Researcher: The target is a core-binding (CB) domain-containing protein from Sphingomonadales: MLTDKAIRAAKAAETDYKLSDSGGLYLFVTTKGHKSWRLKYRFDGKEKRLVFGAYPDISLVDARSLRDDARKLLREGRDPSVEARKRKLANVARHRHTFEKVARDWYAEQLARWKPVHASDVITSLERDLFPTLGALPITDIDKPILLAALKTVQSRGVARRSR

The starting design is an 83-residue minibinder: SKKLDRELEELAGNFVLSTLQAPKMFLAKMLAKAELKEAKDAGDEEEEAASKKAVKKTKKGDKKTTKDFMKAFNALQKFLREN

Folding the sequences together gives this model.
């Protein structure tokens, strides 16, 4: 089992290496001297790896707690890497990645590929039909009832247009 | 007519769904790129290789979901012009 003394003493070497704790937990040391906590585990017959984060931001005690949480997910038949990715995406989306923010960044990336008239039609439609209902919401929190409301906005515009 | 209303509902649904899916995949791509940069900065060759695969996968996903959006958008606009 690792000790705080052993972790602090670990130095960069010519190649990356690891210092094992228990339960699949290890400290990975890069040639630049960066130290990260990782979990080696098996899921669906495959050997997999989950990176928890950097030492010293994550302490030995915290890394062991993260290992125990991940092993609980494994006992439940769930892949800890999939769950960690979902949580990371949701946390990123929470207060800084609203639907409008992400959609505008995505739109901006498309501008080099789209004809100007088409690009204008797209952004006009998003601003009219989708952003009023969805724009301020964290993009990962948008669910079926909220999508239905946006759908009704699009349908209402389509109905009014046909009535002309 | 009931037929046109059902067709509009399907097209609007495809448009709304694809307009959510494309920006979500774009965000996943940006996160994968940020993780690749972190691995390179740390000199972590193992994570760099894994992150390159994730960037490649999310780039393909971003391209596909954007194409799906274009199809859904164009189909809805055509329906509205013609009806």
């Amino acid at each position: 089992m690792l000790t705080d003394k052993a972790i602090r003493a670990a130095k960069a070497a010519e190649t990356d290496y690891k210092l094992s704790d228990s339960g699949g937990l290890y400290l990975f040391v890069t040639t630049k001297g960066h130290k990260s906590w990782r979990l080696k585990y098996r899921f669906d017959g495959k050997e997999k790896r989950l990176v928890f984060g950097a030492y010293p931001d994550i302490s030995l005690v915290d890394a062991r707690s993260l290992r125990d949480d991940a092993r609980k997910l494994l006992r439940e038949g769930r892949d800890p890497s999939v769950e960690a990715r979902k949580r990371k995406l949701a946390n990123v989306a929470r207060h800084r990645h609203t639907f409008e923010k992400v959609a505008r960044d995505w739109y901006a990336e498309q501008l080099a590929r789209w004809k100007p008239v088409h690009a204008s039609d797209v952004i006009t439609s998003l601003e009219r039909d989708l952003f009023p209902t969805l724009g301020a919401l964290p993009i990962t929190d948008i669910d079926k009832p909220i999508l239905l409301a946006a759908l009704k906005t699009v349908q209402s515009r389509g109905v009014a247009r046909r009535s002309r | 007519s009931k037929k046109l209303d059902r067709e509009l509902e399907e097209l609007a649904g495809n448009f709304v769904l694809s307009t959510l899916q494309a920006p979500k995949m774009f965000l996943a791509k940006m996160l994968a790129k940020a993780e690749l940069k972190e691995a390179k900065d740390a000199g972590d060759e193992e994570e760099e290789a894994a992150s390159k695969k994730a960037v490649k996968k999310t780039k393909k996903g971003d391209k596909k979901t954007t194409k799906d959006f274009m199809k859904a958008f164009n189909a809805l606009q055509k329906f509205l012009r013609e009806n």

Where does it sit?

Modeller: Its two helices lie across a mostly helical surface. The first covers the target's hydrophobic F99, V102, L130, I139 and V154, and the second meets target W106, W114 and V122. The loop between them reaches the target's strands near R38. All structures here are computed models, and every binding outcome is a prediction drawn from them, with nothing measured.

Researcher: What does F26→M do in the first helix?

Modeller: It ranks lower than the starting design, which stays the current lead. Methionine touches the same target residues, D105, W106 and E109. A flat, rigid ring may cover that surface better than a flexible chain.

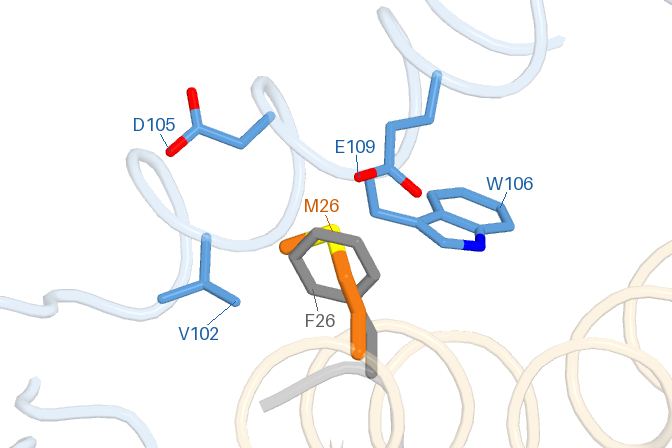
Binder edit F26→M beside target V102, D105, W106 and E109, with the old side chain gray, the new one orange and target residues blue. The close-ups each come from a single predicted structure, whose polar contacts are dashed; only those that persist from model to model count as bonds in the text.

Researcher: And D5→L + L80→F?

Modeller: The ranking is about the same. Position 5 gives up its salt bridge to target R162, while F80 keeps the backbone hydrogen bond to target R161 and adds packing on R157 and G158. The effects may cancel, or both may be small.

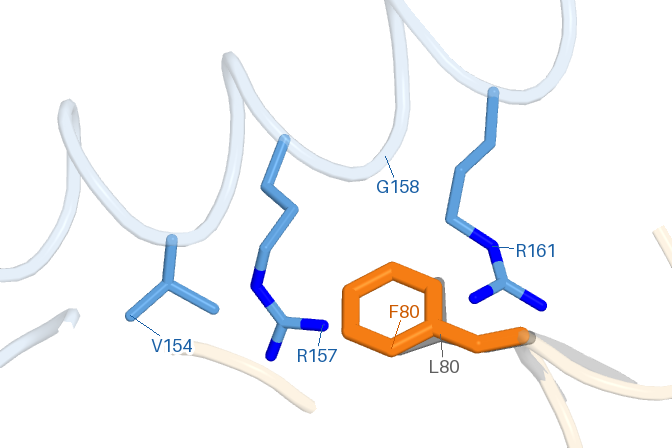
Binder edit L80→F with target V154, R157, G158 and R161.

Researcher: What about F15→W + E35→L?

Modeller: That pair ranks level with the current lead. Tryptophan keeps target L130 and V154 and extends to S125 and D129. Leucine still rests against target K88 but cannot form glutamate's salt bridge.

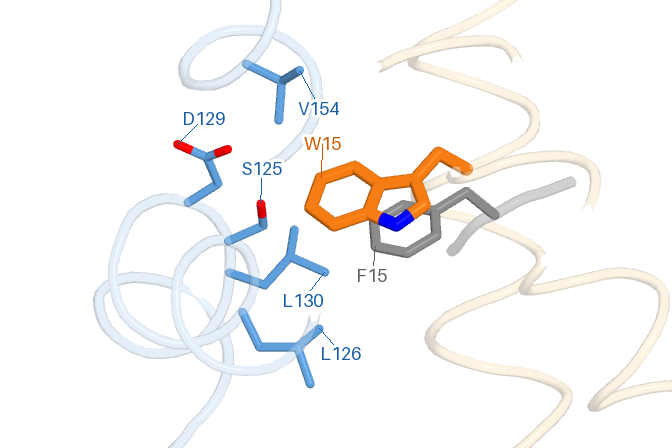
Binder edit F15→W with target S125, L126, D129, L130 and V154.

Researcher: How does K24→R fare?

Modeller: There is no real change, so it is not kept. Arginine retains lysine's packing on target I139 and adds hydrogen bonds to the backbone of I139 and I142. Its guanidinium group suits backbone carbonyls, yet that brings no predicted gain here.

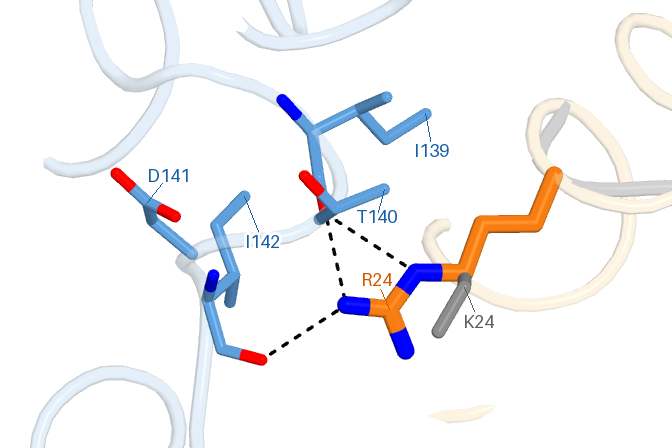
Binder edit K24→R with target I139, T140, D141 and I142.

Researcher: And D41→E, near the loop?

Modeller: The rank holds steady. Either acid only grazes target K32 and H34, so the extra length seems to find little use.

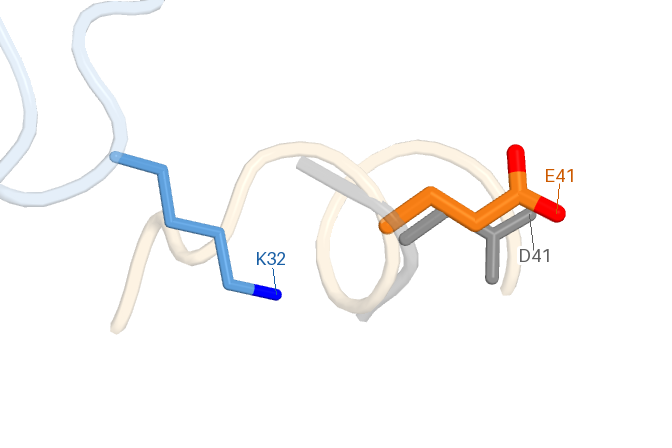
Binder edit D41→E with target K32.

Researcher: What happens with L27→H?

Modeller: This step ranks lower and is dropped. Leucine lies against target L89, H97 and V102. Histidine leaves L89, reaches I139 and hydrogen-bonds to H97. Farther along the helix, binder L8 and A12 lose their packing on target V154, Q155 and G158, so the helix may seat less well overall.

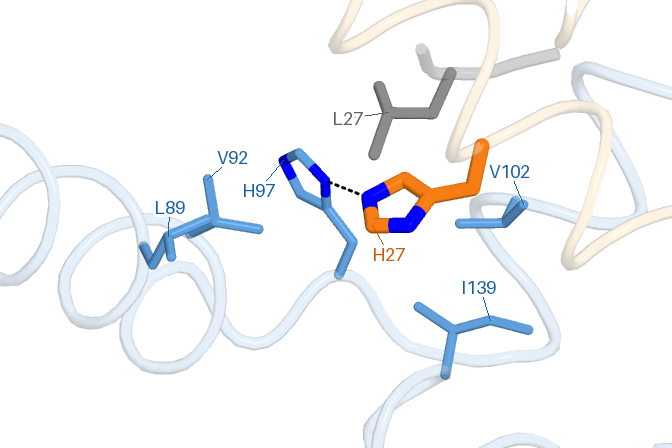
Binder edit L27→H with target L89, V92, H97, V102 and I139.

Researcher: What about F73→H in the second helix?

Modeller: It ranks much like the current lead. Histidine keeps target D121 and V122, loses H118 and hydrogen-bonds to S125. This partly polar patch appears to accept either ring.

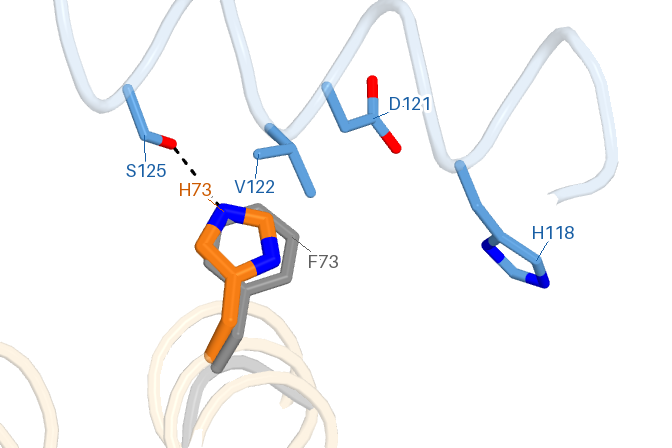
Binder edit F73→H with target H118, D121, V122 and S125.

Researcher: And F15→W alone?

Modeller: It makes no appreciable difference. The larger ring again adds target S125 and D129 to L130 and V154. Phenylalanine probably already covers the useful hydrophobic surface.

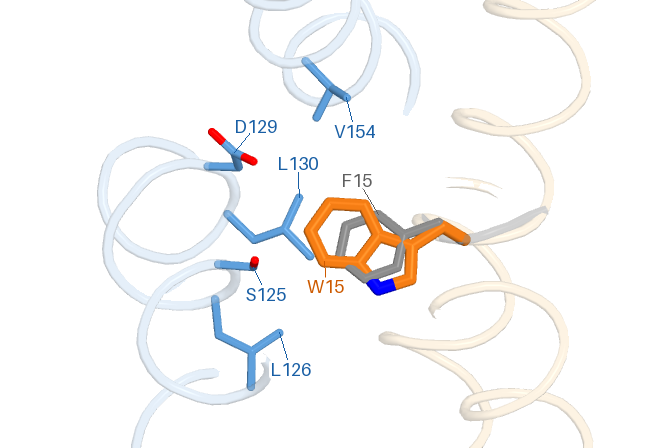
Binder edit F15→W with target S125, L126, D129, L130 and V154.

Researcher: How about G43→L + F79→Q?

Modeller: That ranks far lower, and the binder can no longer be placed reliably. Both original residues only brush the target, G43 near T30 and K32, and F79 near R162, so their contacts don't explain it. Either edit might disturb the binder's own shape.

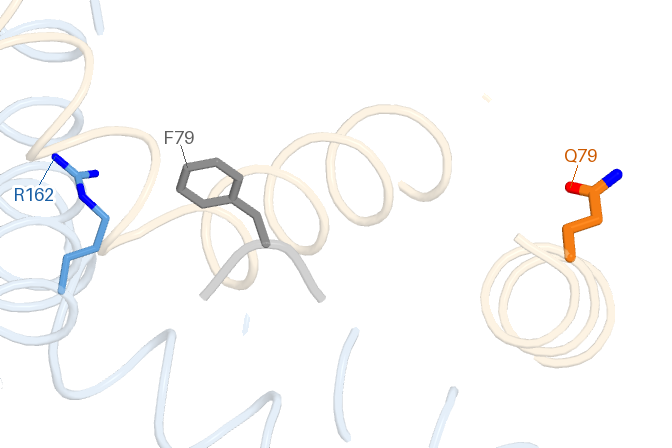
Binder edit F79→Q near target R162, with the variant laid onto the earlier design's pose.

Researcher: And E9→M + P23→Y?

Modeller: This pair falls far below the current lead, with no trustworthy model of the complex. Originally, binder E9 lies against target Q155, and P23 against V102, A103 and W106. Tyrosine may be too large for that space, but neither edit is tested alone.

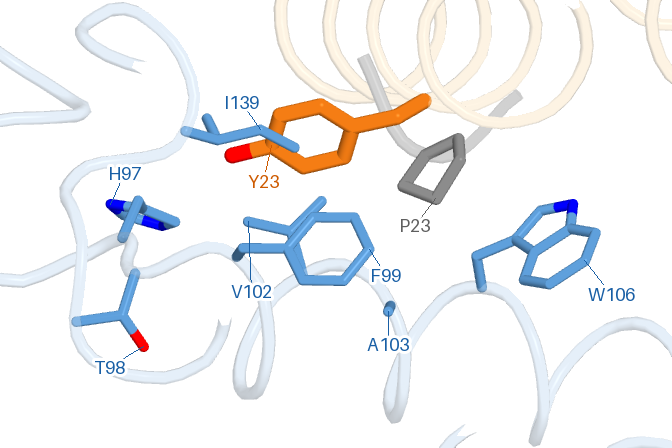
Binder edit P23→Y near target F99, V102, A103, W106 and I139, with the variant laid onto the earlier design's pose.

Researcher: What does G43→D + D62→T do?

Modeller: The rank is essentially unchanged, so the starting design remains the current lead. Aspartate settles against target T30, K32 and H34. Threonine removes a negative charge beside target E109, which should ease repulsion, but the pair shows no benefit.

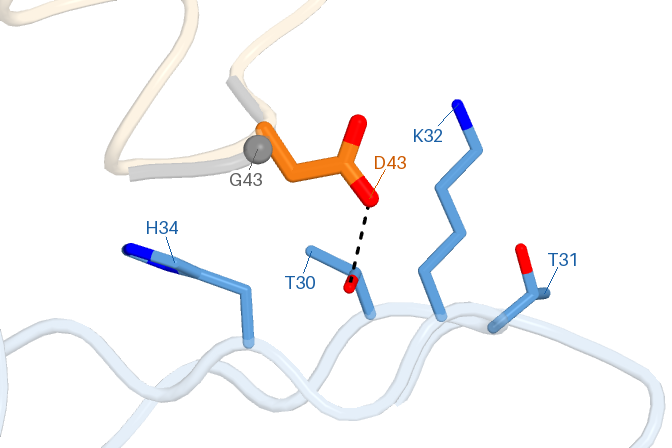
Binder edit G43→D with target T30, T31, K32 and H34, the old binder laid onto the new pose.

Researcher: What about P23→L + K24→R?

Modeller: It ranks higher and becomes the current lead, carrying both edits forward. Leucine keeps proline's contacts with target V102, A103 and W106 and extends to F99 and I139. Arginine again hydrogen-bonds to the backbone of target I139 and I142.

Since K24→R alone is neutral, the gain probably comes from leucine or from the combination. Leucine may fill the hydrophobic pocket better, and it restores a backbone NH that proline cannot offer the helix.

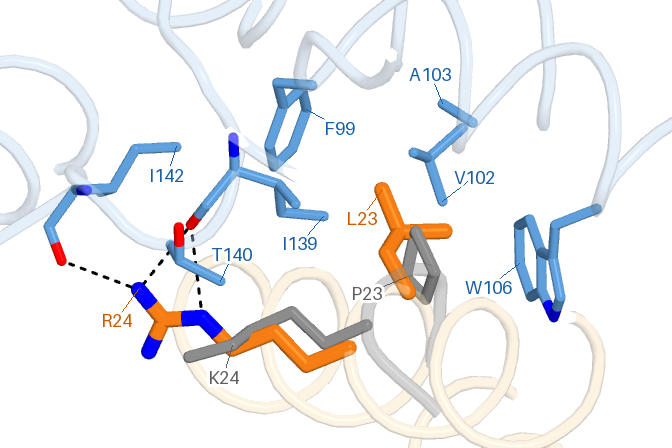
Binder edits P23→L + K24→R with target F99, V102, A103, W106, I139, T140 and I142.

Researcher: On that design, what does N74→Q do?

Modeller: It neither rises nor falls in rank. Both amides sit at the fringe of target H118 and make little contact.

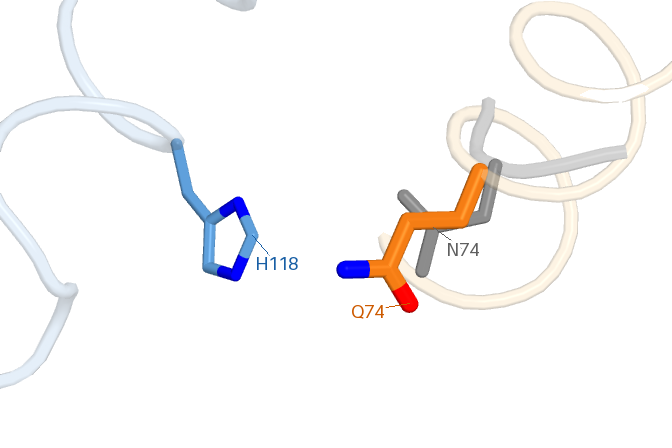
Binder edit N74→Q with target H118.

Researcher: And L4→E + D5→E?

Modeller: The two designs rank about equally. The salt bridge to target R162 passes from binder position 5 to position 4, so the same charge pairing survives with a different partner.

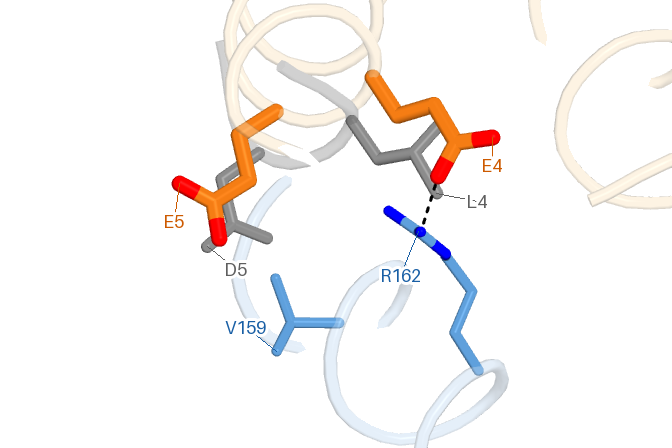
Binder edits L4→E + D5→E with target V159 and R162.

Researcher: What does L27→H do with L23 and R24 present?

Modeller: Here it ranks higher, and H27 joins the current lead. Leucine touches target L89, A93 and H97, whereas histidine lies against H97, V102 and I139. In the loop region, binder A42 and G43 gain backbone hydrogen bonds to target S36 and R38.

The same edit ranks lower in the starting design, so its effect depends on the neighbouring residues. Perhaps L23 and R24 seat the helix in a way that accommodates the ring. A hydrogen bond to target H97 is an unlikely explanation, since it appears in the lower-ranked version and not here.

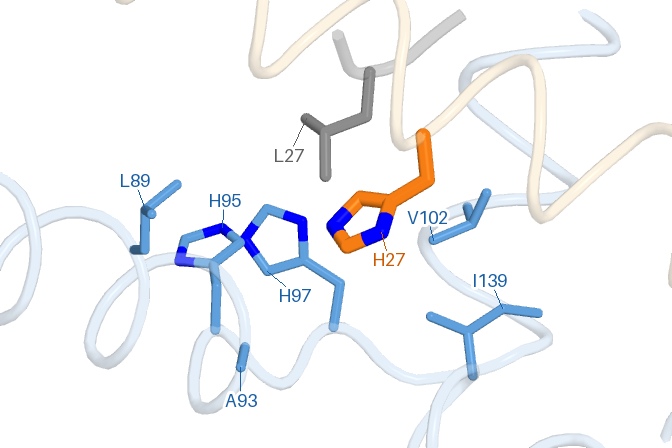
Binder edit L27→H with target L89, A93, H95, H97, V102 and I139.

Researcher: How does D41→K + G43→F fare?

Modeller: It ranks lower and is set aside. Position 41 stays peripheral, shifting from target H34 toward A54. Phenylalanine adds packing on target H34, S36 and A54 and keeps the backbone bond to R38, but binder A42 loses its bond to S36. This step alone cannot separate the edits.

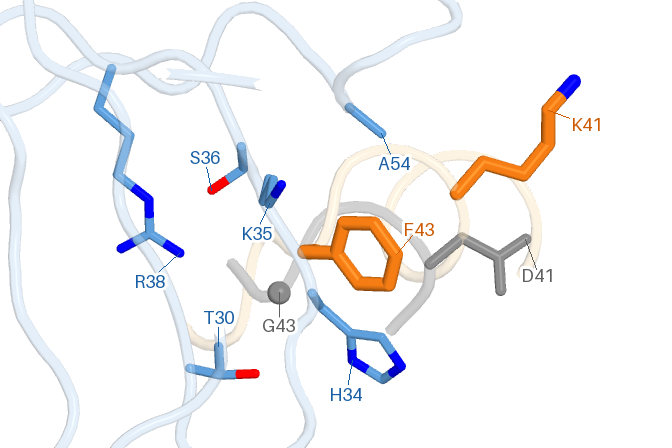
Binder edits D41→K + G43→F with target T30, H34, K35, S36, R38 and A54.

Researcher: And E46→D + D62→V?

Modeller: The ranking hardly moves. The shorter acid loses a faint contact with target R49, and valine removes the like charge beside target E109. The backbone bonds from binder A42 and G43 also disappear, so they seem dispensable here, unless gains elsewhere offset them.

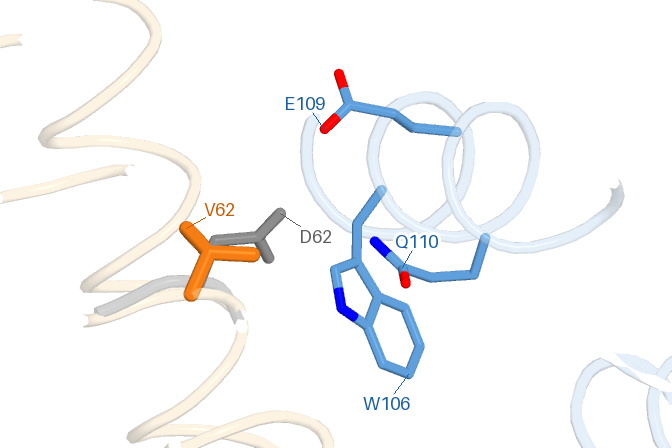
Binder edit D62→V with target W106, E109 and Q110.

Researcher: What about G43→F by itself?

Modeller: It ranks lower, so this edit is enough to cause a drop without D41→K. The ring again covers target H34, S36 and A54, while binder A42 loses its bond to S36. The loop may accommodate a bulky hydrophobic side chain poorly. That would fit the earlier pairs too, where aspartate is tolerated and the leucine variant ranks far lower.

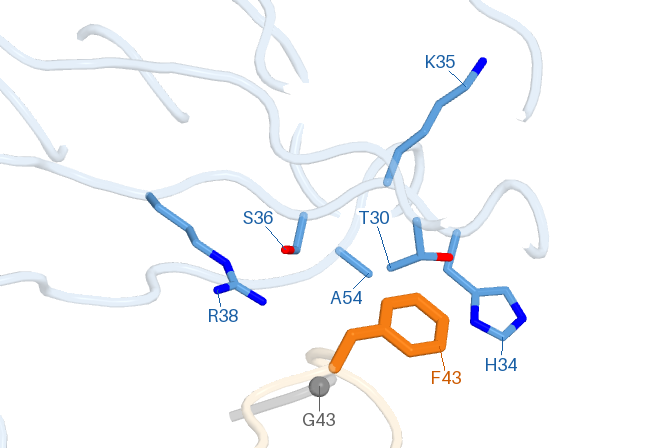
Binder edit G43→F with target T30, H34, K35, S36, R38 and A54.

Researcher: Which design comes out best overall?

Modeller: The one carrying P23→L + K24→R + L27→H, which ranks higher than the start and has a confidently predicted interface: SKKLDRELEELAGNFVLSTLQALRMFHAKMLAKAELKEAKDAGDEEEEAASKKAVKKTKKGDKKTTKDFMKAFNALQKFLREN

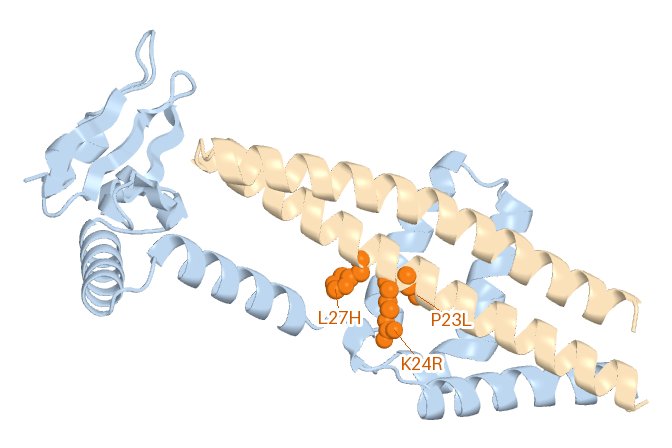
The whole final complex, with the target pale blue, the binder pale orange and side chains that differ from the start as orange spheres.

Researcher: So what does this target want from a binder?

Modeller: The predictions favor a hydrophobic first helix, with binder F15, V16 and L20 covering target L130, V154, A150, F99 and I142. In the middle, they favor leucine at 23 against target F99 and W106, paired with arginine at 24 against the backbone of I139 and I142. Phenylalanine is preferred to methionine at 26, and histidine at 27 is favored only with L23 and R24 present.

On the second helix, binder T66 hydrogen-bonds to target W106, while F69, M70 and F73 cover W106, W114, H118 and V122. Of these, only 73 is varied, and it also accepts histidine.

The predictions argue against bulky hydrophobic residues at loop position 43. They also suggest caution with tyrosine at 23 and with edits at 9 and 79, though each is seen only in a pair. Enlarging the ring at 15 or adjusting charges at the edges brings no predicted gain.